# Fitting a minibinder to a SUKH-3 domain protein

How does a small helical protein grip a surface where histidines, exposed backbone, nonpolar side chains and both kinds of charge lie side by side? Polar groups that give up water need new partners, while nonpolar groups need a close fit. This is the problem posed by our target, a SUKH-3 domain containing protein from an unclassified Achromobacter.

Target sequence: MSGVPDSIVALLREAGWQAPPDDGARDPAGERLLASLAGLSLGKTGAGRETAASDVAFYERPCEPDEDESLEGLPWRGRTGPLRAVADAHHNHMIVLLDAAGAAYVYTVPDGKLYRLGASLGEALERLLLGIGYGPAIDEDD

Starting binder: PRKVEEILADPKNADLFHSIVDIMAATGAGPESIRKALKRIEGLSEEEIEELQKLVEEELKKR

Here is the predicted structure of the unmutated complex.
Amino acid sequence: MSGVPDSIVALLREAGWQAPPDDGARDPAGERLLASLAGLSLGKTGAGRETAASDVAFYERPCEPDEDESLEGLPWRGRTGPLRAVADAHHNHMIVLLDAAGAAYVYTVPDGKLYRLGASLGEALERLLLGIGYGPAIDEDD
Amino acid sequence: PRKVEEILADPKNADLFHSIVDIMAATGAGPESIRKALKRIEGLSEEEIEELQKLVEEELKKR
């Protein structure tokens, strides 16, 4: 299993993605998938299925939590635990983030909201690249 | 109240305005979310926010 929905495989391959070998190993936090996406620019903005589709540009190297000072003060830390930034999205107005378990989020910089897009990076990429709704923003810490 | 052209003549306001349009197109936000995001621009009156919200909605139709 490549760890991504079939619906986006062609789009990833067009950007130069090479799927990790399927050797039966589990990838619960998505580390192998993330490594395979390093430095790639995926998709483009435009009309999507429910909302506008987003482009996603993966960093060459994921940020460590302490390397991204803008994320340390975010008011969701108690709900998500530490988040690490892995990509910019939608003209760099959004930041794609992963928690320790590999659940994926997007932070929308202009209005300061956080959305949980899925239990995996692959699910989040489907929503971003195809323009599938994110659901409600996550409540902040009390 | 200032005219929209005067507000957006400031590059910081223009950049923030365009970034708001971008994220609202992606998140599918409704009128209230647009209004909340625009309130983060400093120094806008309620009337100025209403006019900018109309412009955001017009820009979203182009996408």
């Amino acid at each position: 299993m490549s760890g991504v929905p079939d619906s986006i495989v062609a789009l990833l391959r067009e950007a130069g993605w090479q799927a990790p070998p399927d050797d039966g190993a589990r990838d619960p936090a998505g580390e192998r998938l993330l490594a395979s996406l390093a430095g790639l620019s995926l998709g483009k903005t435009g009309a999507g299925r429910e909302t506008a589709a987003s482009d996603v540009a993966f960093y060459e190297r994921p940020c460590e939590p302490d390397e991204d000072e803008s994320l340390e003060g975010l008011p969701w830390r108690g709900r998500t635990g530490p988040l690490r930034a892995v990509a910019d999205a939608h003209h760099n107005h959004m930041i794609v983030l992963l928690d320790a378990a590999g659940a994926a989020y997007v932070y929308t910089v202009p209005d300061g909201k956080l959305y949980r897009l899925g239990a995996s990076l692959g699910e989040a990429l489907e929503r971003l690249l195809l323009g599938i709704g994110y659901g409600p923003a996550i409540d902040e810490d009390d | 109240p200032r005219k929209v052209e005067e507000i957006l003549a400031d590059p910081k306001n223009a950049d923030l305005f365009h970034s708001i349009v971008d994220i609202m197109a992606a998140t599918g936000a409704g009128p209230e979310s647009i209004r909340k995001a625009l309130k983060r621009i400093e120094g806008l009156s309620e009337e100025e926010i209403e006019e900018l919200q109309k412009l955001v909605e017009e820009e979203l139709k182009k996408r």

All structures and changes in binding described here come from computation, not measurement.

At the start, binder helix 2 supplies most of the interface through S19, D22, I23, A25, A26 and T27, and helix 3 adds R40. Each round makes one or more swaps in the working design, the best binder so far, and is judged against it.

## Round 1: I to Q at position 20, D to A at position 22

What happens when helix 2 gains an amide and loses a carboxylate?

Prediction: Binding is much weaker, and the variant cannot be placed reliably. In the working design, binder D22 hydrogen-bonds to target H91 and H93 and rests against H90, whereas binder I20 only grazes target P110. Alanine cannot make those side-chain bonds, so it is the likelier cause, though the swaps are not separated.

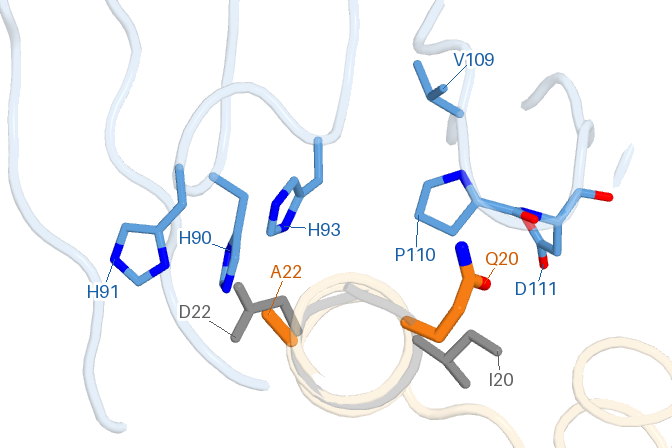
D to A at position 22 and I to Q at position 20, overlaid on the earlier pose near target H91, H93 and P110, with old side chains gray, new ones orange and target residues blue. These views use one predicted model apiece and draw its polar contacts as dashes; the text counts only contacts that most of the models share.

## Round 2: R to K at position 40

Does it matter which positive side chain sits here on helix 3?

Prediction: Affinity is essentially unchanged. Binder R40 hydrogen-bonds to the backbone of target P110 and D111; lysine lacks those bonds but still lies against D111. The bonds therefore seem to add little net benefit. The working design keeps R40.

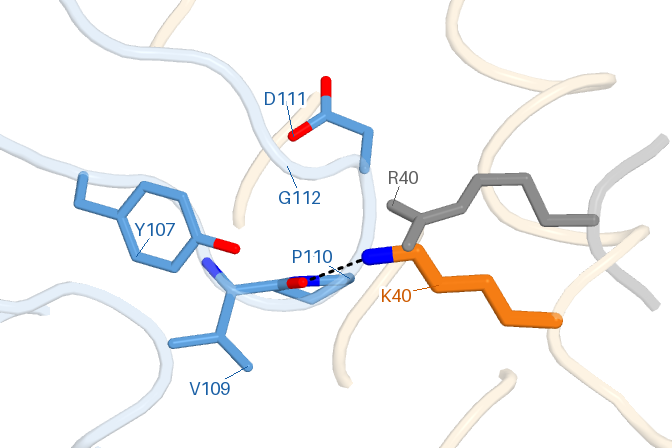
R to K at position 40, beside target P110 and D111.

## Round 3: R to H at position 40

What about a shorter, mostly neutral ring in the same place?

Prediction: The variant ranks about level with the working design. Histidine keeps the hydrogen bond to the target's P110 backbone and the packing against D111, losing the bond to D111. A full positive charge appears unnecessary, but the swap is not adopted.

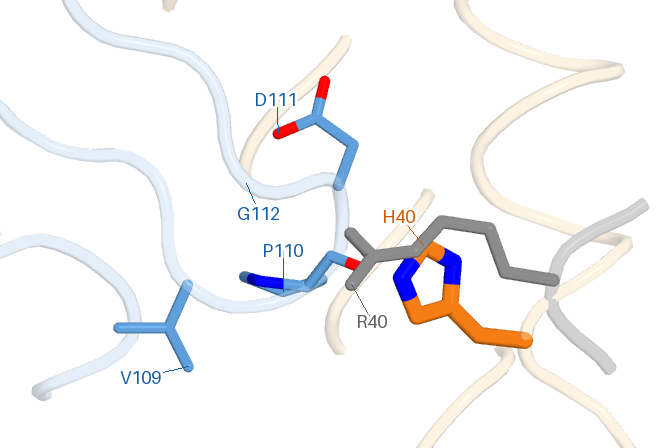
R to H at position 40, near target V109 through G112.

## Round 4: M to R at position 24, A to Q at position 25

How do two long polar side chains fare on helix 2?

Prediction: The modelled interface deteriorates. Binder M24 brushes target D111, but arginine finds no lasting partner despite its opposite charge. The backbone hydrogen bond at binder position 25 shifts from target A52 to T51. Binder D22 also loses its bond to target H91, and binder R40 trades its contacts with target D111 for packing against P110, suggesting that the binder settles differently.

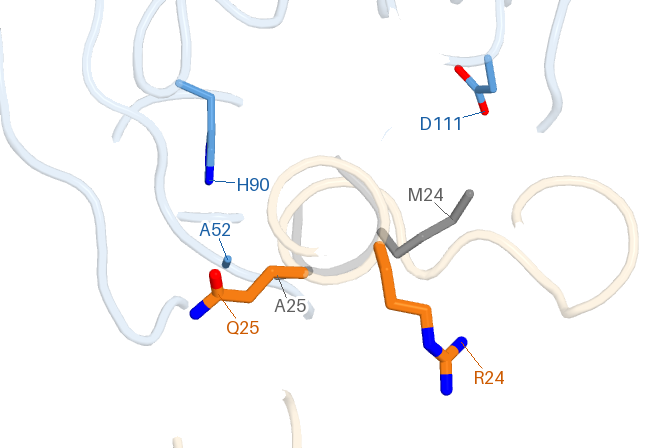
A to Q at position 25 and M to R at position 24, with target A52, H90 and D111.

## Round 5: I to V at position 20, D to N at position 22, T to Y at position 27, A to S at position 37

What follows from three modest swaps and a new aromatic ring?

Prediction: Affinity is far lower, with no dependable binding arrangement. Asparagine removes the charge facing the target histidines, and tyrosine adds bulk where binder T27 fits against target Y115 and Y134. Either could be responsible; binder I20 and A37 make only marginal contact beforehand.

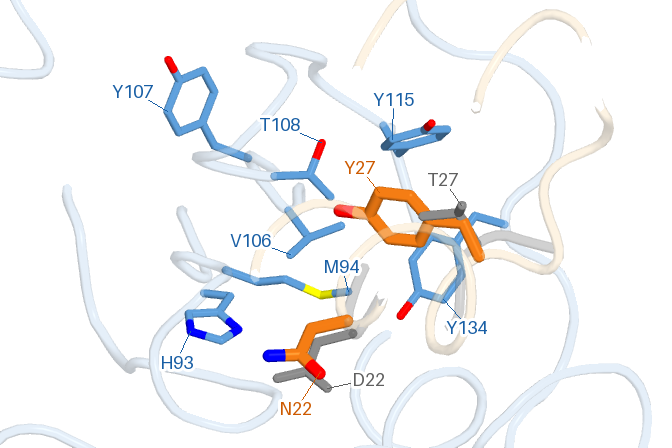
T to Y at position 27 and D to N at position 22, overlaid on the earlier pose near target H93, Y115 and Y134.

## Round 6: S to D at position 19, D to I at position 22, T to I at position 27, R to H at position 40

What if the carboxylate moves back one helical turn and isoleucines enter the interface?

Prediction: These swaps sharply diminish binding and leave the binder's placement uncertain. Isoleucine cannot reproduce the hydrogen bonds from binder D22 to the target histidines, and an aspartate at position 19 does not rescue this combination. H40 is neutral alone, which points to the other swaps.

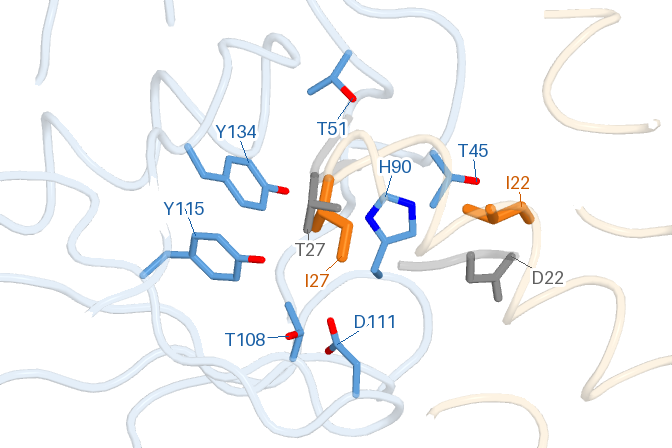
T to I at position 27 and D to I at position 22, with target H90, Y115 and Y134.

## Round 7: S to E at position 19, K to D at position 36, R to H at position 40, I to F at position 41

How does the target respond to a more negative binder?

Prediction: Binding is stronger, and all four swaps enter the working design. On helix 3, binder K36 has no stable partner, whereas D36 forms a salt bridge with target K113. Binder E19 lies against target H93 and P110 as serine does, binder H40 stays with target D111, and binder F41, in a loop, makes no lasting contact. The new charge pair is the most visible explanation, though it is not tested alone.

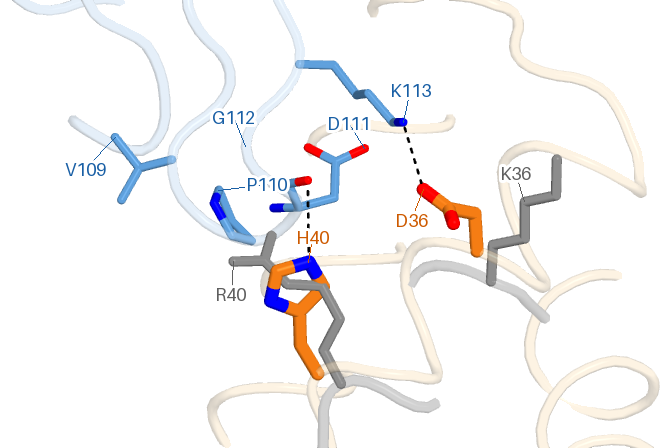
R to H at position 40 and K to D at position 36, near target D111 and K113.

## Round 8: E to Q at position 5, D to Y at position 15, E to S at position 19, D to K at position 36

What is the effect of replacing four acidic side chains?

Prediction: The variant ranks lower. Binder Y15 gains packing against target H93, while position 5 remains out of contact and S19 keeps the partners of E19. However, binder K36 replaces the salt bridge with a like charge near target K113, and binder D22 and A26 each lose a contact with target H90. These costs plausibly outweigh the added packing.

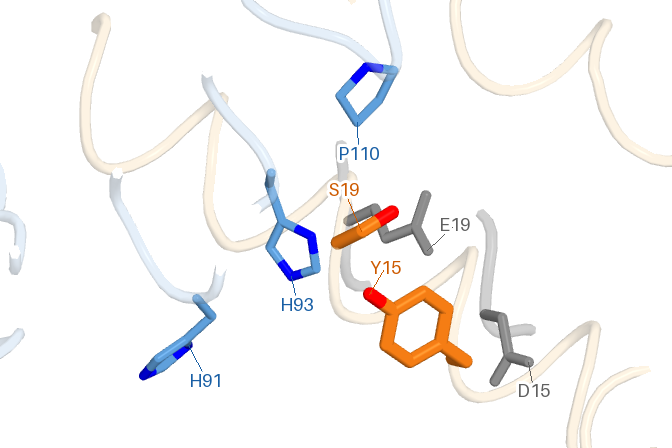
E to S at position 19 and D to Y at position 15, with target H91, H93 and P110.

## Round 9: E to R at position 19, D to S at position 22, A to N at position 25, A to M at position 26

What happens when helix 2 sheds two acids and both of these alanines grow?

Prediction: The modelled interface deteriorates severely, and no reliable complex emerges. In the working design, the backbones of binder A25 and A26 hydrogen-bond to target A52 and T51, respectively. Methionine may crowd this close approach, while serine may be too short to replace binder D22 among the histidines.

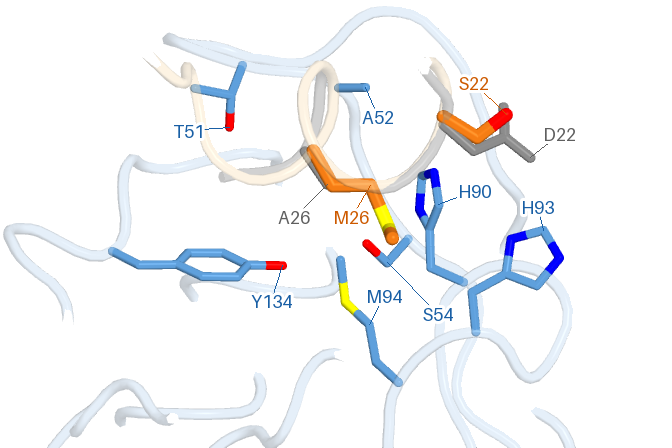
A to M at position 26 and D to S at position 22, overlaid on the earlier pose near target T51, H90 and H93.

## Round 10: I to L at position 20, M to Y at position 24

What comes of reshaping two side chains that only skim the target?

Prediction: Affinity is higher, and both swaps are carried forward. Binder L20 packs against target P110 and D111, perhaps because leucine branches farther from the backbone than isoleucine. Binder Y24 both touches and hydrogen-bonds to target D111.

Binder L16 and I23 also gain contact with target P110 and H93, respectively, and binder D22 exchanges packing for a hydrogen bond at target H90. Binder A37 and H40 lose packing against target D111. Helix 2 appears better seated, but neither swap can take sole credit.

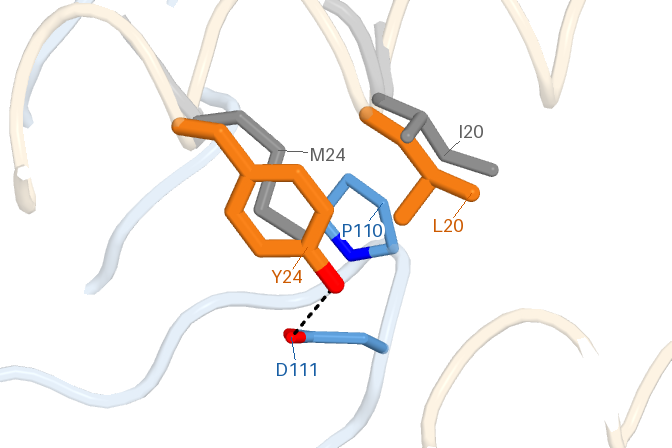
I to L at position 20 and M to Y at position 24, beside target P110 and D111.

## Round 11: L to F at position 16, E to A at position 19, D to E at position 22, A to P at position 26

How does helix 2 take a set of swaps that includes proline?

Prediction: Binding is far weaker, with no trustworthy placement. Proline lacks the backbone NH that a helix uses, so it could distort the spot where binder A26 meets target T51 and H90. The other swaps alter residues facing target P110 and the histidines and may contribute.

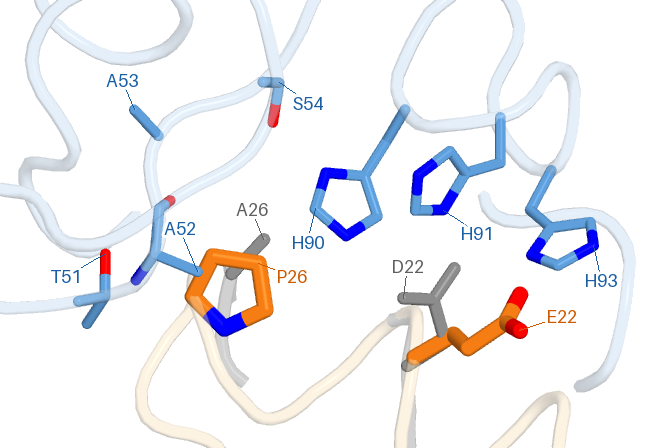
A to P at position 26 and D to E at position 22, overlaid on the earlier pose near target T51, H90 and H91.

## Round 12: A to L at position 26, A to H at position 37

What if one alanine on each contacting helix becomes larger?

Prediction: The variant ranks far lower, and its position on the target is unresolved even with binder D22 intact. Leucine may not fit where the methyl of binder A26 meets target H90. Histidine at position 37 could equally crowd target D111.

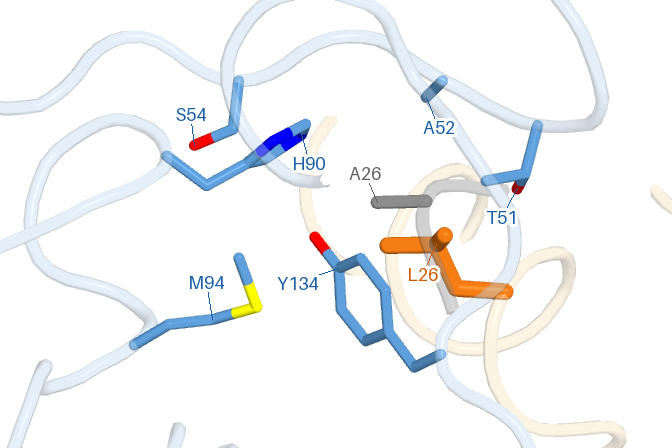
A to L at position 26, among target T51, A52, H90 and M94.

## Round 13: E to K at position 19, D to S at position 22, A to E at position 26, G to S at position 28

How does rearranging charge along helix 2, with a swap in the next loop, affect binding?

Prediction: Affinity is much lower, and the model settles on no convincing complex. The carboxylate of binder D22 is gone, and a larger, charged residue takes the place of A26; both are plausible causes. Binder G28 only brushes target T51, though serine might restrict its loop.

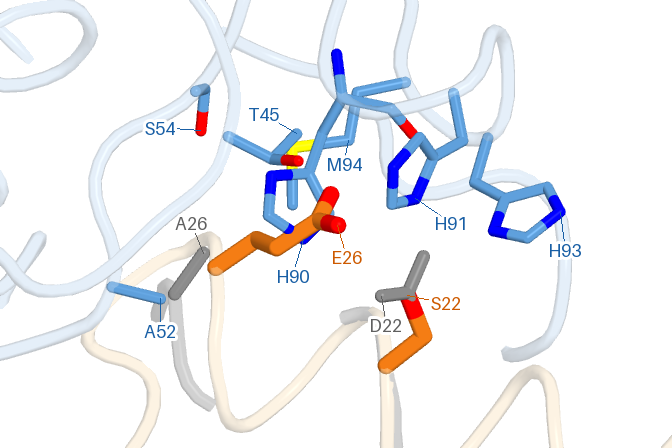
A to E at position 26 and D to S at position 22, overlaid on the earlier pose near target A52, H90 and H93.

## Round 14: L to F at position 20, I to L at position 23, A to T at position 25, T to S at position 27

What happens when shapes change but charges do not?

Prediction: The swaps greatly diminish binding, leaving no reliable geometry to inspect. In the working design, binder I23 nestles among target H93, M94, T108 and P110, and binder T27 meets target Y115 and Y134. Both branch close to the backbone and their replacements do not, so shape may matter, although the other two swaps cloud the cause.

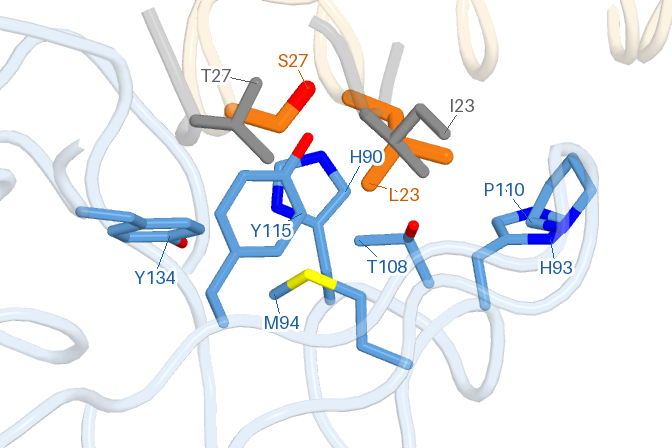
I to L at position 23 and T to S at position 27, with target M94, T108, Y115 and Y134.

## Round 15: E to K at position 5, E to S at position 19, L to I at position 20, D to K at position 36

What do three starting residues and a new lysine on helix 1 do together?

Prediction: Binding is much weaker. Binder I20 loses leucine's packing against target P110 and D111, and binder K36 puts positive charge beside target K113. Binder D22 also gives up a hydrogen bond to target H90 for packing. Contacts at positions 5 and 19 are unchanged, so the lost packing and salt bridge are the clearest suspects.

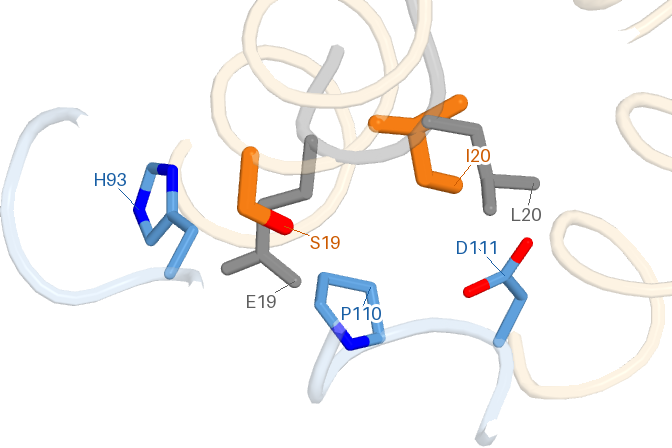
E to S at position 19 and L to I at position 20, near target H93, P110 and D111.

## Round 16: E to S at position 19, D to K at position 36

What if only these two positions return to their starting residues?

Prediction: The variant ranks far lower. Binder S19 still touches target H93 and P110, but binder K36 loses the salt bridge to target K113 and finds no other partner. At least one of the two acids matters; the contacts point to D36 without excluding E19.

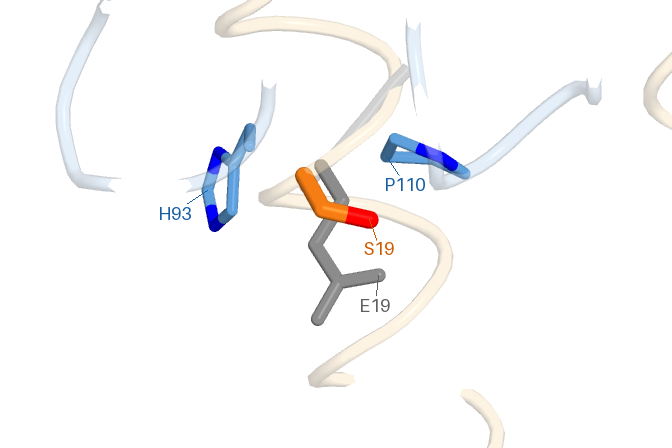
E to S at position 19, beside target H93 and P110.

## Round 17: L to K at position 16, L to F at position 20, D to E at position 22, A to Q at position 25

How do longer side chains fare along helix 2?

Prediction: Affinity is lower. Binder K16 loses leucine's contact with target P110, and binder I23 loses target T108, so reduced packing may explain the decline. Binder F20 and Q25 preserve the earlier contacts, and E22 still hydrogen-bonds to target H91 and H93. This suggests that F20 or E22 alone does not explain the uncertain placements in rounds 11 and 14.

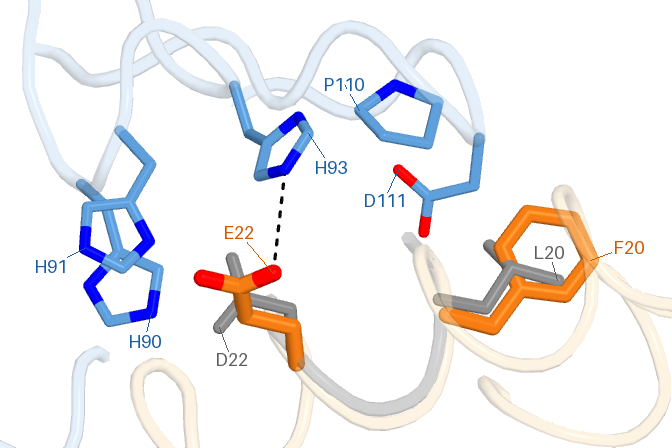
D to E at position 22 and L to F at position 20, with target H90, H91, H93 and P110.

## Round 18: A to G at position 37

What does removing a single methyl group from helix 3 do?

Prediction: The modelled interface improves, and G37 joins the working design. Like alanine, glycine only grazes target D111. Binder H40 regains packing against that aspartate, while binder Y24 loses both its packing and its hydrogen bond there. Helix 3 may be able to sit closer, but the contacts do not clearly explain the gain.

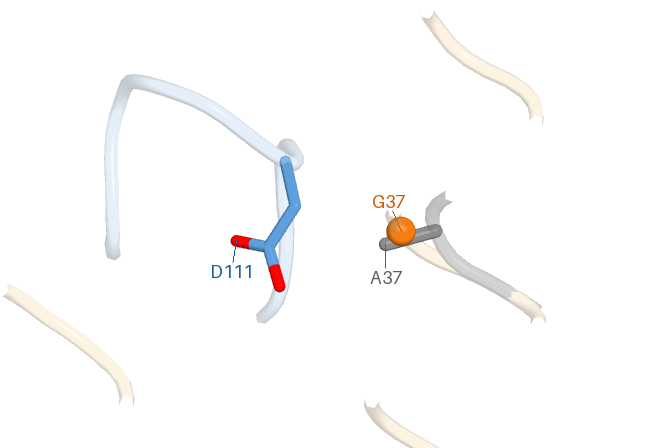
A to G at position 37, next to target D111.

## The resulting design

The round 18 variant is the best overall, with far stronger predicted binding than the start and a confidently modelled interface. It carries E19, L20, Y24, D36, G37, H40 and F41.

Final binder: PRKVEEILADPKNADLFHELVDIYAATGAGPESIRDGLKHFEGLSEEEIEELQKLVEEELKKR

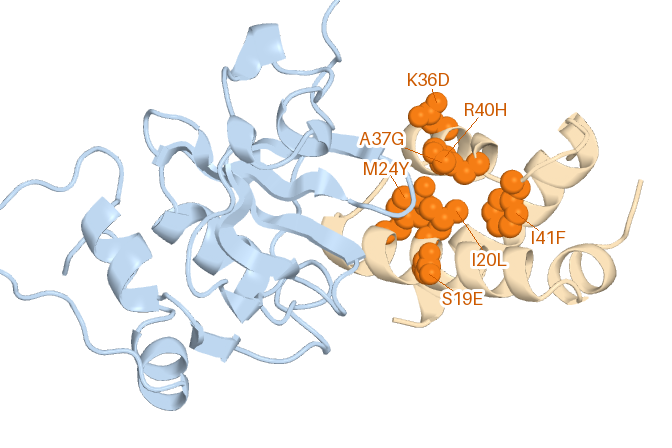
The whole final complex, with the target pale blue, the binder pale orange and side chains that differ from the start as orange spheres.

## What this target wants from a binder

The predictions favor a helix that offers a carboxylate at position 22 to target H90, H91 and H93, and an isoleucine at position 23 to the patch around target M94, T108 and P110. They favor small residues at positions 25 and 26, where the binder backbone bonds to target A52 and T51, and threonine at position 27 against target Y115 and Y134. These preferences are inferred from combined swaps.

Around that core, predicted binding is strongest with leucine at position 20 against target P110 and acids at positions 19 and 36, the latter pairing with target K113. Glycine at position 37 is the only gain traced to a single swap. Position 40 accepts arginine, lysine or histidine, and the separate value of binder Y24 and F41 is unknown.

The predictions argue against combinations that remove the acid at position 22, put bulk or proline at position 26, reshape positions 23 and 27, or return lysine to position 36 opposite target K113.